# Minibinder variants against the probable Fe(2+)-trafficking protein

The target is the probable Fe(2+)-trafficking protein of Neisseria meningitidis serogroup C / serotype 2a.

Target sequence: MARMVFCVKLNKEAEGMKFPPLPNELGKRIFENVSQEAWAAWTRHQTMLINENRLSLADPRAREYLAQQMEQYFFGDGADAVQGYVPQ

Starting binder sequence: PSEKEIKDAAEALLWVFFDELQTESPVDAAERAYRFAVENNYDLDALMEYFDGRLEEEHYRMFWRALKEYLKEANQ

Predicted structure:
């Protein structure tokens, strides 16, 4: 029987993720509050953000940006709440 | 490579690995992370030592085991 969580993104109980996606507090919050289905949707969104902004996961600034977007996606008002990322 | 550079690279590999692990097998996720390391010219020997020294952390242990298994298959 799969582990069930109340998914804050789907607003219902759903199958949880197999493992925290990050080894930090955000990863723990996601593991406890986000379903596998909602994570898959984020993964598709992450791919679009990477392509649109020409990000590299080797760049810690890109990972910081993606972590901010991830937190907003699941626990904020959505990934586009601040009208996207505006690099300086 | 400096310890900072190794730490930064390790964090990138963990991100790639755990992103892939949600939908792929551990060995397949490790392959993706390995190819990412090659693409970015990371010092794989230094990274393997770095992870081997940090196996108390579960994320590091999961990646290290999967990477070791992938490399064993690739060397056969």
């Amino acid at each position: 029987m799969a582990r069930m969580v109340f998914c804050v993104k789907l607003n219902k109980e759903a199958e949880g993720m197999k493992f925290p996606p990050l080894p930090n507090e955000l990863g723990k919050r996601i593991f406890e509050n986000v379903s596998q289905e909602a994570w898959a949707a984020w993964t598709r969104h992450q791919t679009m953000l990477i392509n649109e902004n020409r990000l590299s996961l080797a760049d810690p600034r890109a990972r910081e940006y993606l972590a901010q977007q991830m937190e907003q996606y699941f626990f904020g008002d959505g990934a586009d709440a601040v009208q996207g990322y505006v690099p300086q | 490579p400096s310890e900072k550079e190794i730490k930064d690279a390790a964090e990138a590999l963990l991100w790639v690995f755990f992103d892939e692990l949600q939908t792929e097998s551990p060995v397949d996720a490790a392959e993706r992370a390995y190819r990412f390391a090659v693409e970015n010219n990371y010092d794989l020997d230094a990274l393997m030592e770095y992870f081997d020294g940090r196996l108390e952390e579960e994320h590091y242990r999961m990646f290290w085991r999967a990477l070791k298994e992938y490399l064993k298959e690739a060397n056969q």

All structures and binding changes here are computational predictions, not measurements.

## 1. Asp19→Lys

Would Asp19→Lys in the binder be a gain or a loss for binding?

Result: Neither one, as predicted. In helix 1, Asp19 hydrogen-bonds to target Gln46, whereas lysine only grazes target Gln46 and Leu57. Binder Phe18 loses its packing, while Val16 gains contact with target Leu57. The negative charge appears dispensable. The starting sequence remains the working design.

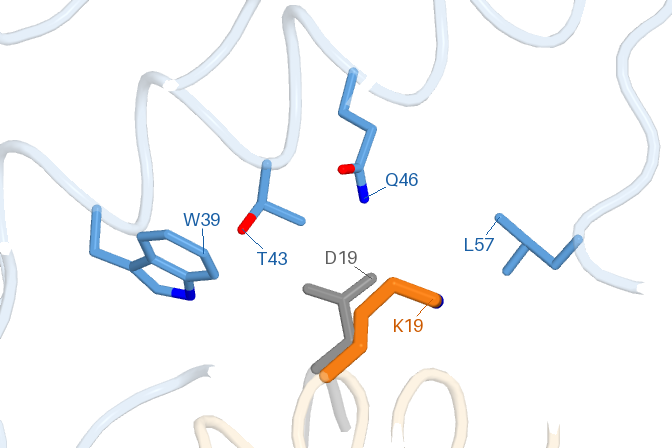
Asp19→Lys, with the old side chain gray, the new one orange, and target Trp39, Thr43, Gln46 and Leu57 blue. Only one of the repeated predictions is pictured each time, with dashes for its possible hydrogen bonds; only those that persist from model to model count as bonds in the text.

## 2. Val27→Ala/His59→Phe

What is Val27→Ala/His59→Phe likely to do to binding?

Result: Likely diminish it, so the variant is dropped. In helix 4, His59 lies against target loop residues Phe19, Pro20, Leu22 and Pro23 and hydrogen-bonds to the Pro20 backbone. Phenylalanine cannot make that bond and keeps only the two prolines. Position 27, in helix 2, has no lasting target contact either way, but its share of the loss cannot be separated.

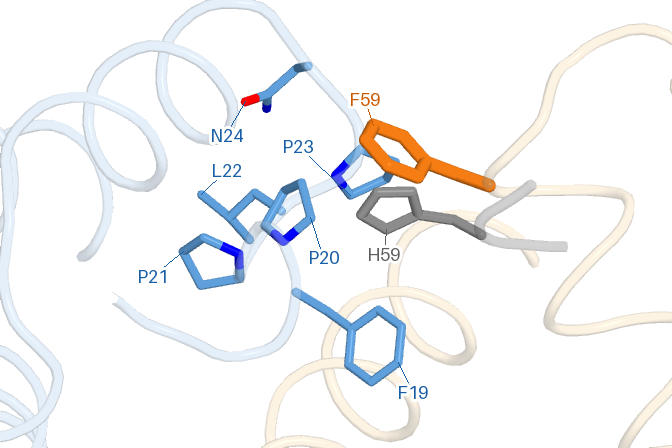
His59→Phe beside the target stretch from Phe19 to Asn24.

## 3. Tyr42→Phe/His59→Phe

Should Tyr42→Phe/His59→Phe be considered a gain-of-binding variant?

Result: No, predicted binding is about the same, and the working design stays. The binder docks differently: loop residue 42 moves from the edge of target Ala58 onto target Phe19, and residue 59 moves to target Ser56 and Ala58. This says little about either mutation in the original orientation.

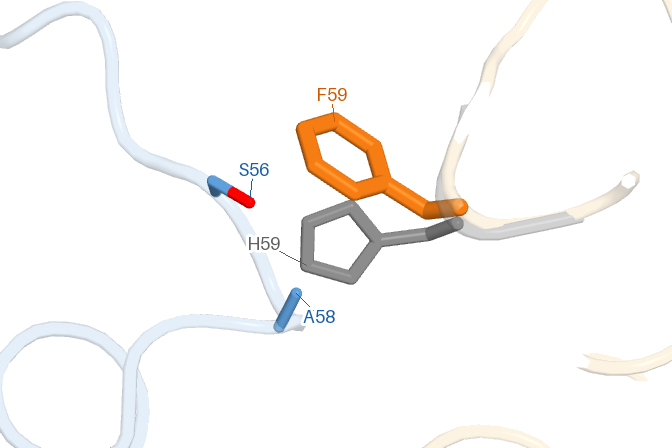
His59→Phe near target Ser56 and Ala58, with the old binder superimposed on the new pose.

## 4. Gln22→Val/His59→Val

Does Gln22→Val/His59→Val improve complementarity with the target?

Result: No, predicted binding worsens greatly, and the variant is discarded. Gln22, in helix 1, rests against target Met17 and Trp39 and hydrogen-bonds with target Phe19 and Gln36. Valine is short and nonpolar, so both positions presumably lose their side-chain bonds to the target backbone. The variant cannot be placed reliably, leaving its contacts unknown.

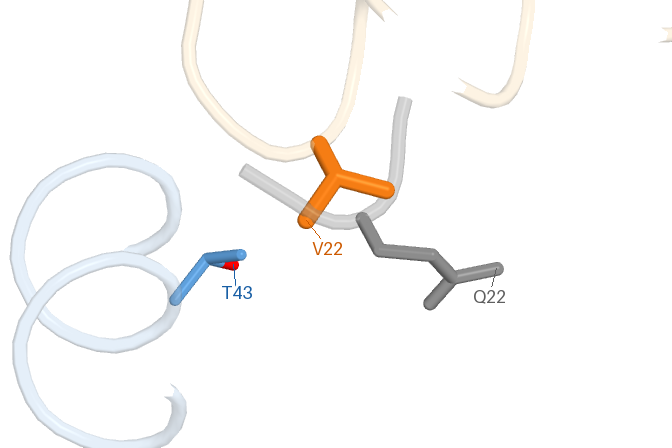
Gln22→Val near target Thr43, with the old binder superimposed on the new pose.

## 5. Asp8→Asn/His59→Phe

Would you estimate that Asp8→Asn/His59→Phe improves, impairs or maintains binding?

Result: It likely improves binding, and becomes the working design. In helix 1, Asp8 offers only a backbone hydrogen bond to target Arg63. Asn8 bonds to target Arg63 and the Ala58 backbone and contacts target Pro60, plausibly because an amide can donate hydrogen bonds as well as accept them. Phe59 gives up histidine's backbone bond but covers target Pro20, Leu22 and Pro23. The new contacts point to Asn8, though it is not tested alone.

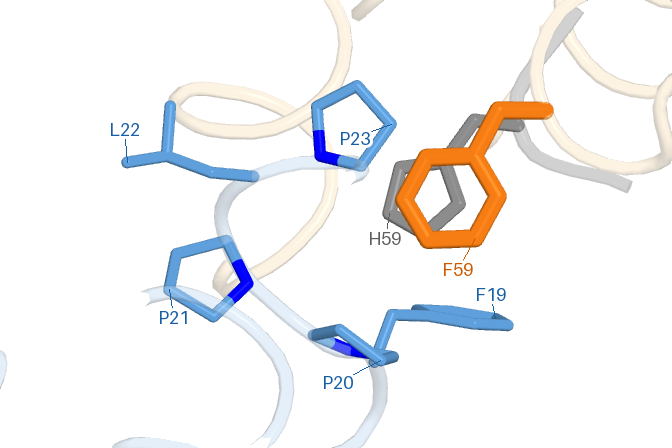
His59→Phe beside the target stretch from Phe19 to Pro23.

## 6. Tyr42→Leu/Phe59→Met

Would Tyr42→Leu/Phe59→Met be a gain or a loss for binding?

Result: A predicted loss, so neither mutation is kept. The binder reorients, with Leu42 on target Phe19 and Met59 far from its former partners, just brushing target Ala58. One or both aromatic rings may help set the original orientation.

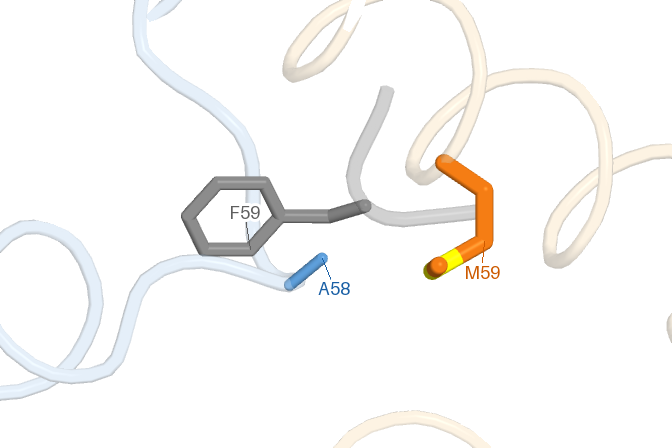
Phe59→Met near target Ala58, with the old binder superimposed on the new pose.

## 7. Trp15→Asp/Val16→Ile

What is Trp15→Asp/Val16→Ile likely to do to binding?

Result: Likely diminish it severely, and the variant is dropped. In helix 1, Trp15 nestles among target Leu22, Leu57, Arg63, Leu66, Ala67 and Met70, while Val16 only skims Leu57. No dependable binding mode emerges for the variant. A small, charged side chain in this largely hydrophobic pocket is the probable cause, although Ile16 may contribute.

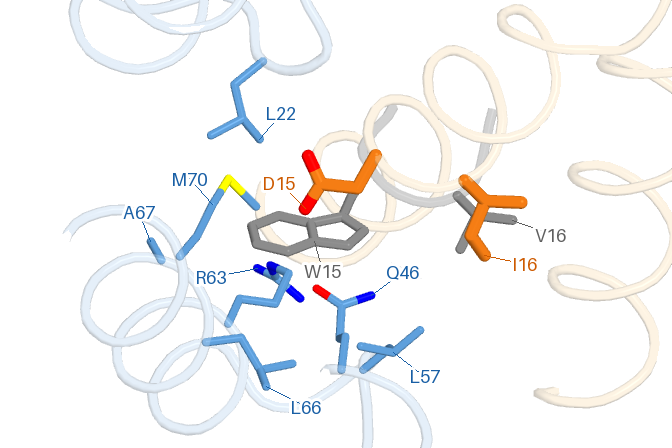
Trp15→Asp/Val16→Ile with target residues including Leu22, Leu57, Leu66 and Met70.

## 8. Arg32→Lys/Tyr42→Phe/Glu69→Leu

Should Arg32→Lys/Tyr42→Phe/Glu69→Leu be considered a gain-of-binding variant?

Result: Yes, it gains slightly in predicted binding, and all three mutations enter the working design. Phe42 settles against target Ala58, which tyrosine hardly reaches, while binder Phe59 loses target Leu22. A less polar ring may suit alanine's methyl group. Positions 32 (helix 2) and 69 (helix 4) make no consistent target contact, but indirect effects remain possible.

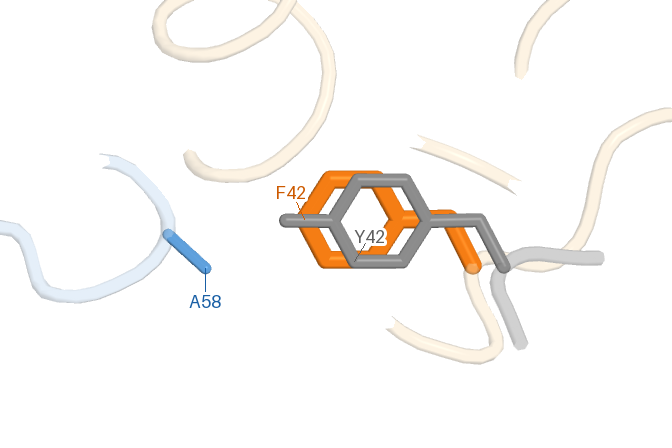
Tyr42→Phe beside target Ala58.

## 9. Asn8→Asp/Phe42→Trp

Does Asn8→Asp/Phe42→Trp improve complementarity at the interface?

Result: No, modelled binding is far worse, and the working design stands. Asp8 keeps target Pro60 and its own backbone bond to target Arg63, but loses asparagine's other bonds to target Ala58 and Arg63. Trp42 still contacts Ala58. The lost bonds are a plausible cause, perhaps along with tryptophan's bulk.

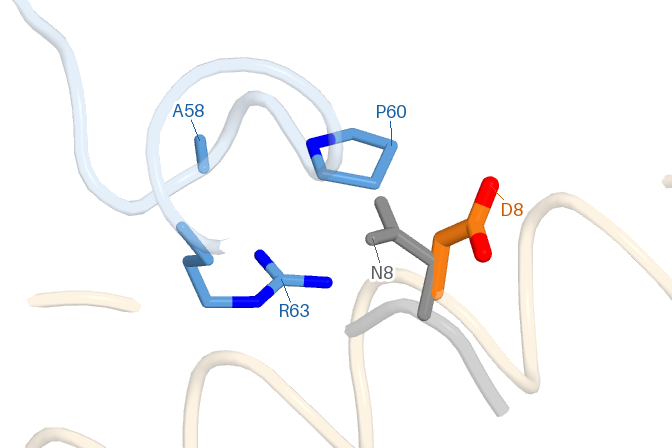
Asn8→Asp with target Ala58, Pro60 and Arg63.

## 10. Asn8→Asp/Phe42→Tyr/Phe59→His

Is Asn8→Asp/Phe42→Tyr/Phe59→His expected to improve, impair or maintain binding?

Result: It likely impairs binding, so these starting residues are not restored. His59 regains its bond to the target Pro20 backbone, and binder Trp15 gains one to target Gln46. These apparently fail to offset the bonds lost at position 8 and the looser fit of Tyr42 against target Ala58.

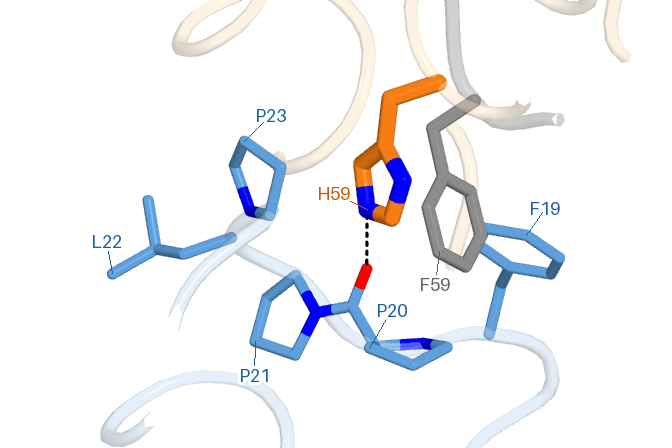
Phe59→His beside the target stretch from Phe19 to Pro23.

## 11. Ala9→Gly/Arg54→His

Would Ala9→Gly/Arg54→His be a gain or a loss for binding?

Result: A slight predicted gain, and both mutations join the working design. Neither position 9, in helix 1, nor position 54, in a loop, steadily touches the target before or after. The contacts do not explain this result.

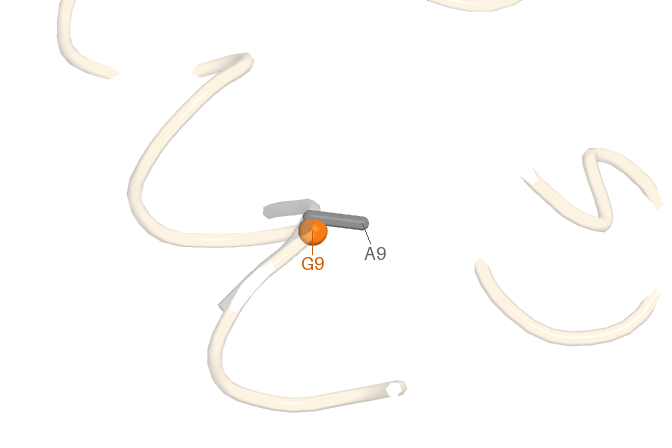
Ala9→Gly, with no target residue near enough to show.

## 12. Ala12→Glu/Asn40→Gln

What is Ala12→Glu/Asn40→Gln likely to do to binding?

Result: Likely diminish it, and neither is kept. In helix 1, Glu12 presses on target Leu57 and Ala58, which alanine only grazes, while residue 40, in helix 2, lets go of Ala58. Binder Glu58 gains a salt bridge to target Lys28, but Trp15 loses target Ala67 and Met70. The larger residue 12 may lever the tryptophan partly out of its pocket.

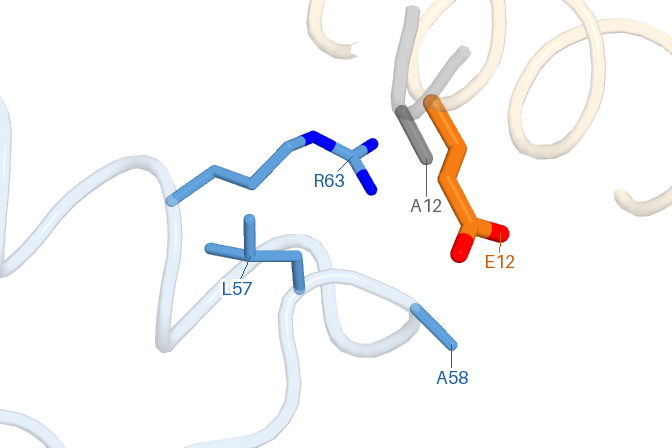
Ala12→Glu with target Leu57, Ala58 and Arg63.

## 13. Gln22→Tyr/Phe59→Met

Should Gln22→Tyr/Phe59→Met be considered a gain-of-binding variant?

Result: No, predicted binding falls sharply, and the variant is discarded. Tyr22 adds packing against target Phe19 and Gln36 but lacks glutamine's bond to the target Pro20 backbone. Met59 trades target Pro20 for Leu22, and binder Leu14 loses target Pro23. A poorer fit along this loop may outweigh the added contacts.

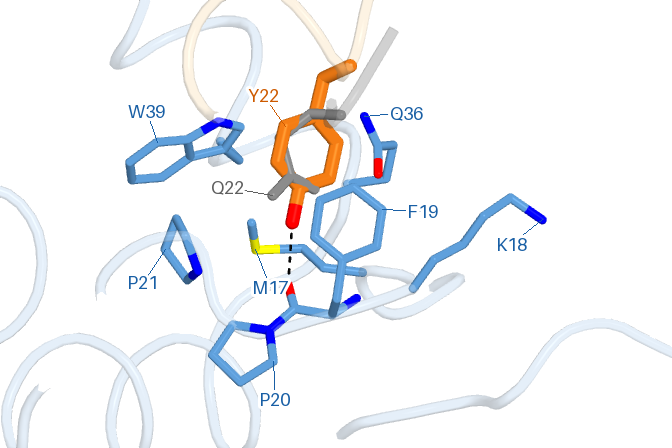
Gln22→Tyr with target residues including Met17, Phe19, Pro20, Gln36 and Trp39.

## 14. Phe59→Asp

Does Phe59→Asp improve complementarity with the target?

Result: No, computed binding worsens, so Phe59 stays. The ring covers target Pro20 and Pro23, whereas aspartate reaches only Pro23. Binder Gln22 also loses target Met17 and its bond to the Pro20 backbone. A charge on so short a side chain probably sits poorly against these nonpolar rings.

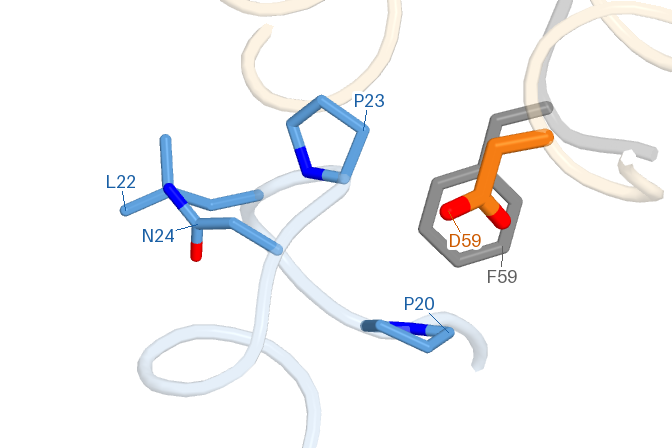
Phe59→Asp with target Pro20, Leu22, Pro23 and Asn24.

## 15. Asn8→Leu/Ala12→Trp

Would you estimate that Asn8→Leu/Ala12→Trp improves, impairs or maintains binding?

Result: It likely impairs binding severely and is dropped. The complex is too uncertain to assign new contacts. Leucine cannot reproduce asparagine's side-chain bonds to target Ala58 and Arg63, and tryptophan probably crowds the space beside target Leu57 where alanine fits.

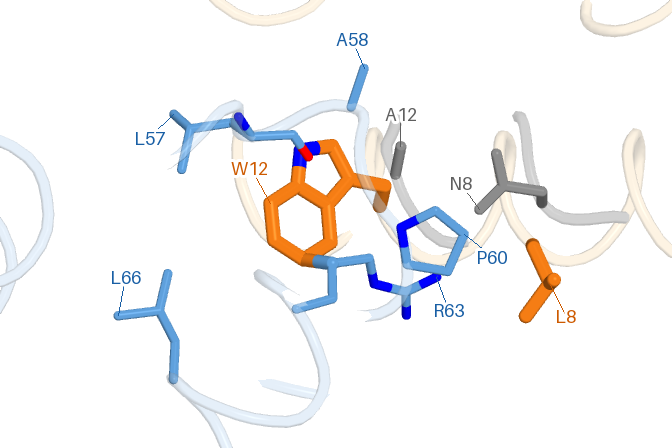
Asn8→Leu/Ala12→Trp with target Leu57, Ala58, Pro60, Arg63 and Leu66.

## 16. Asn8→Asp/Phe36→Val

Would Asn8→Asp/Phe36→Val be a gain or a loss for binding?

Result: A large predicted loss, leaving the working design unchanged. Asp8 again forfeits two hydrogen bonds. In helix 2, Phe36 leans on target Leu57 and Ala58, which the smaller valine no longer holds. Both mutations remove contacts from the same target loop, which may explain the size of the loss.

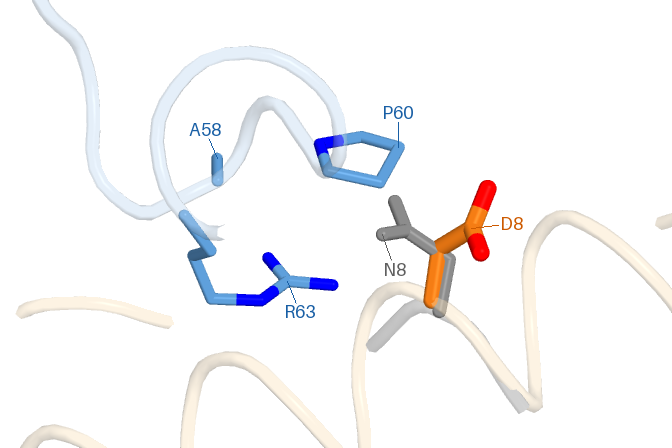
Asn8→Asp beside target Ala58, Pro60 and Arg63.

## 17. Asn8→Glu/Phe36→Trp

What is Asn8→Glu/Phe36→Trp likely to do to binding?

Result: Likely diminish it, so the variant is set aside. Trp36 preserves the packing against target Leu57 and Ala58, but Glu8 only skims target Pro60 and Arg63. Binder Glu11 loses its salt bridge to Arg63, and binder Asn40 leaves Ala58. Even beside an arginine, an acid seems a poor substitute for Asn8.

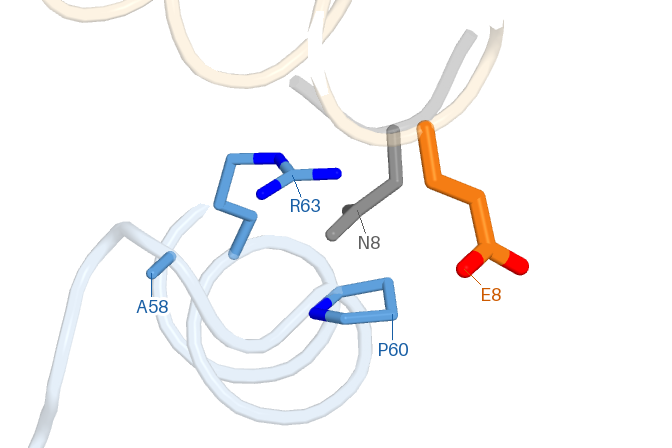
Asn8→Glu with target Ala58, Pro60 and Arg63.

## 18. Asp19→Gln

Should Asp19→Gln be considered a gain-of-binding variant?

Result: Yes, it gains predicted binding and becomes the working design. By this stage Asp19 only brushes target Pro21, Trp39, Thr43 and Gln46. Glutamine rests against Trp39 and hydrogen-bonds to Gln46. Extra reach combined with a neutral amide probably explains the gain, since the long, charged lysine brings none in variant 1.

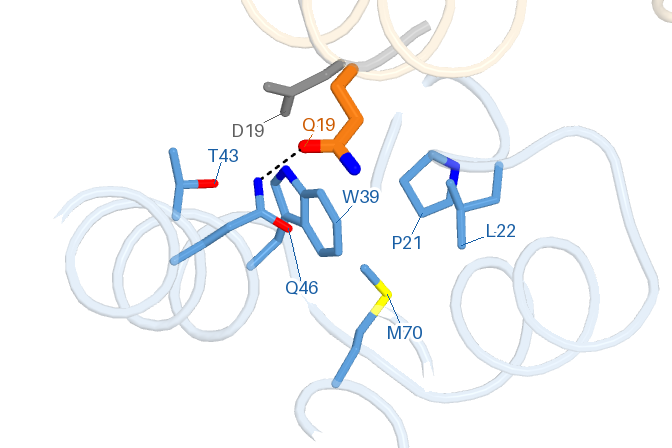
Asp19→Gln with target residues including Pro21, Trp39, Thr43 and Gln46.

## 19. Phe59→Glu

Does Phe59→Glu improve complementarity at the interface?

Result: No, predicted binding is essentially unchanged, and Phe59 is retained. Of the ring's contacts with target Pro20, Pro23 and Lys28, glutamate keeps only Pro23, so the contacts do not readily explain the tolerance. It may hold its charge farther from the prolines than aspartate does, though the working design also differs from that in variant 14.

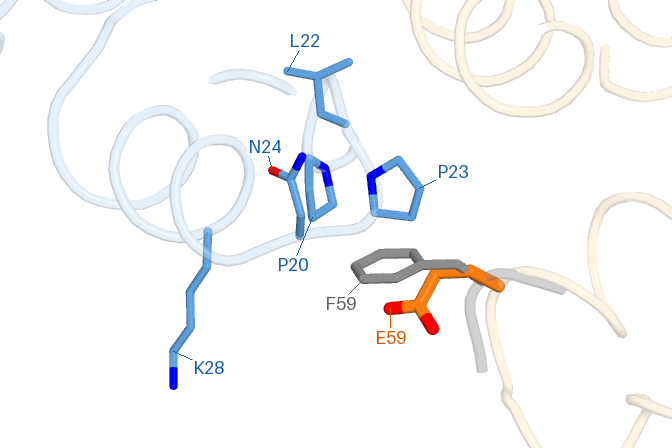
Phe59→Glu with target Pro20, Leu22, Pro23, Asn24 and Lys28.

## The resulting design

The best design is variant 18, predicted to bind far better than the start. It carries Asp8→Asn/Ala9→Gly/Asp19→Gln/Arg32→Lys/Tyr42→Phe/Arg54→His/His59→Phe/Glu69→Leu.

Final sequence: PSEKEIKNGAEALLWVFFQELQTESPVDAAEKAYRFAVENNFDLDALMEYFDGHLEEEFYRMFWRALKLYLKEANQ

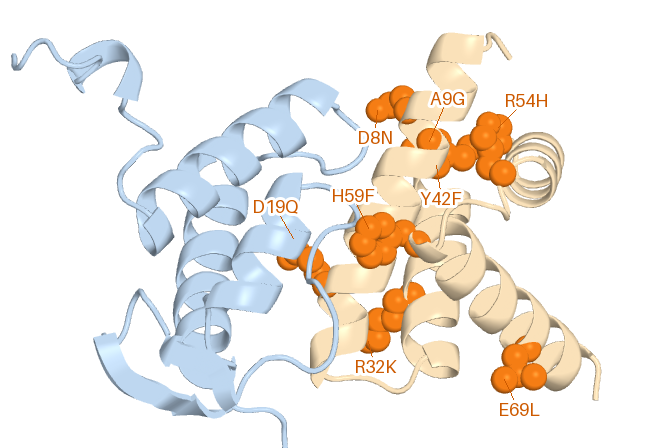
The final complex, with the target pale blue, the binder pale orange, and side chains that differ from the start as orange spheres.

## What this target wants from a binder

The predictions favor an interface built on binder helix 1, with Trp15 filling the hydrophobic pocket lined by target Leu22, Leu57, Leu66 and Met70. Around it they favor neutral amides: Asn8 for target Ala58 and Arg63, Gln19 for target Trp39 and Gln46, and Gln22 for the backbone of target Phe19 and Pro20. Of these, only Gln19 is supported by a single mutation. Binder Glu11 adds a salt bridge to target Arg63.

On the flanks, the favored design sets aromatic Phe36 and Phe42 against the target's Leu57–Ala58 loop, while binder Leu14, Phe18, Leu21, Phe59 and Met62 cover the target's Phe19–Pro23 stretch. Position 59 need not be aromatic, since glutamate is tolerated, but aspartate is disfavored.

The predictions also argue against acids or leucine at 8, large residues at 12, aspartate at 15, valine or tyrosine at 22, and valine at 36, although each of these warnings comes from variants with more than one mutation.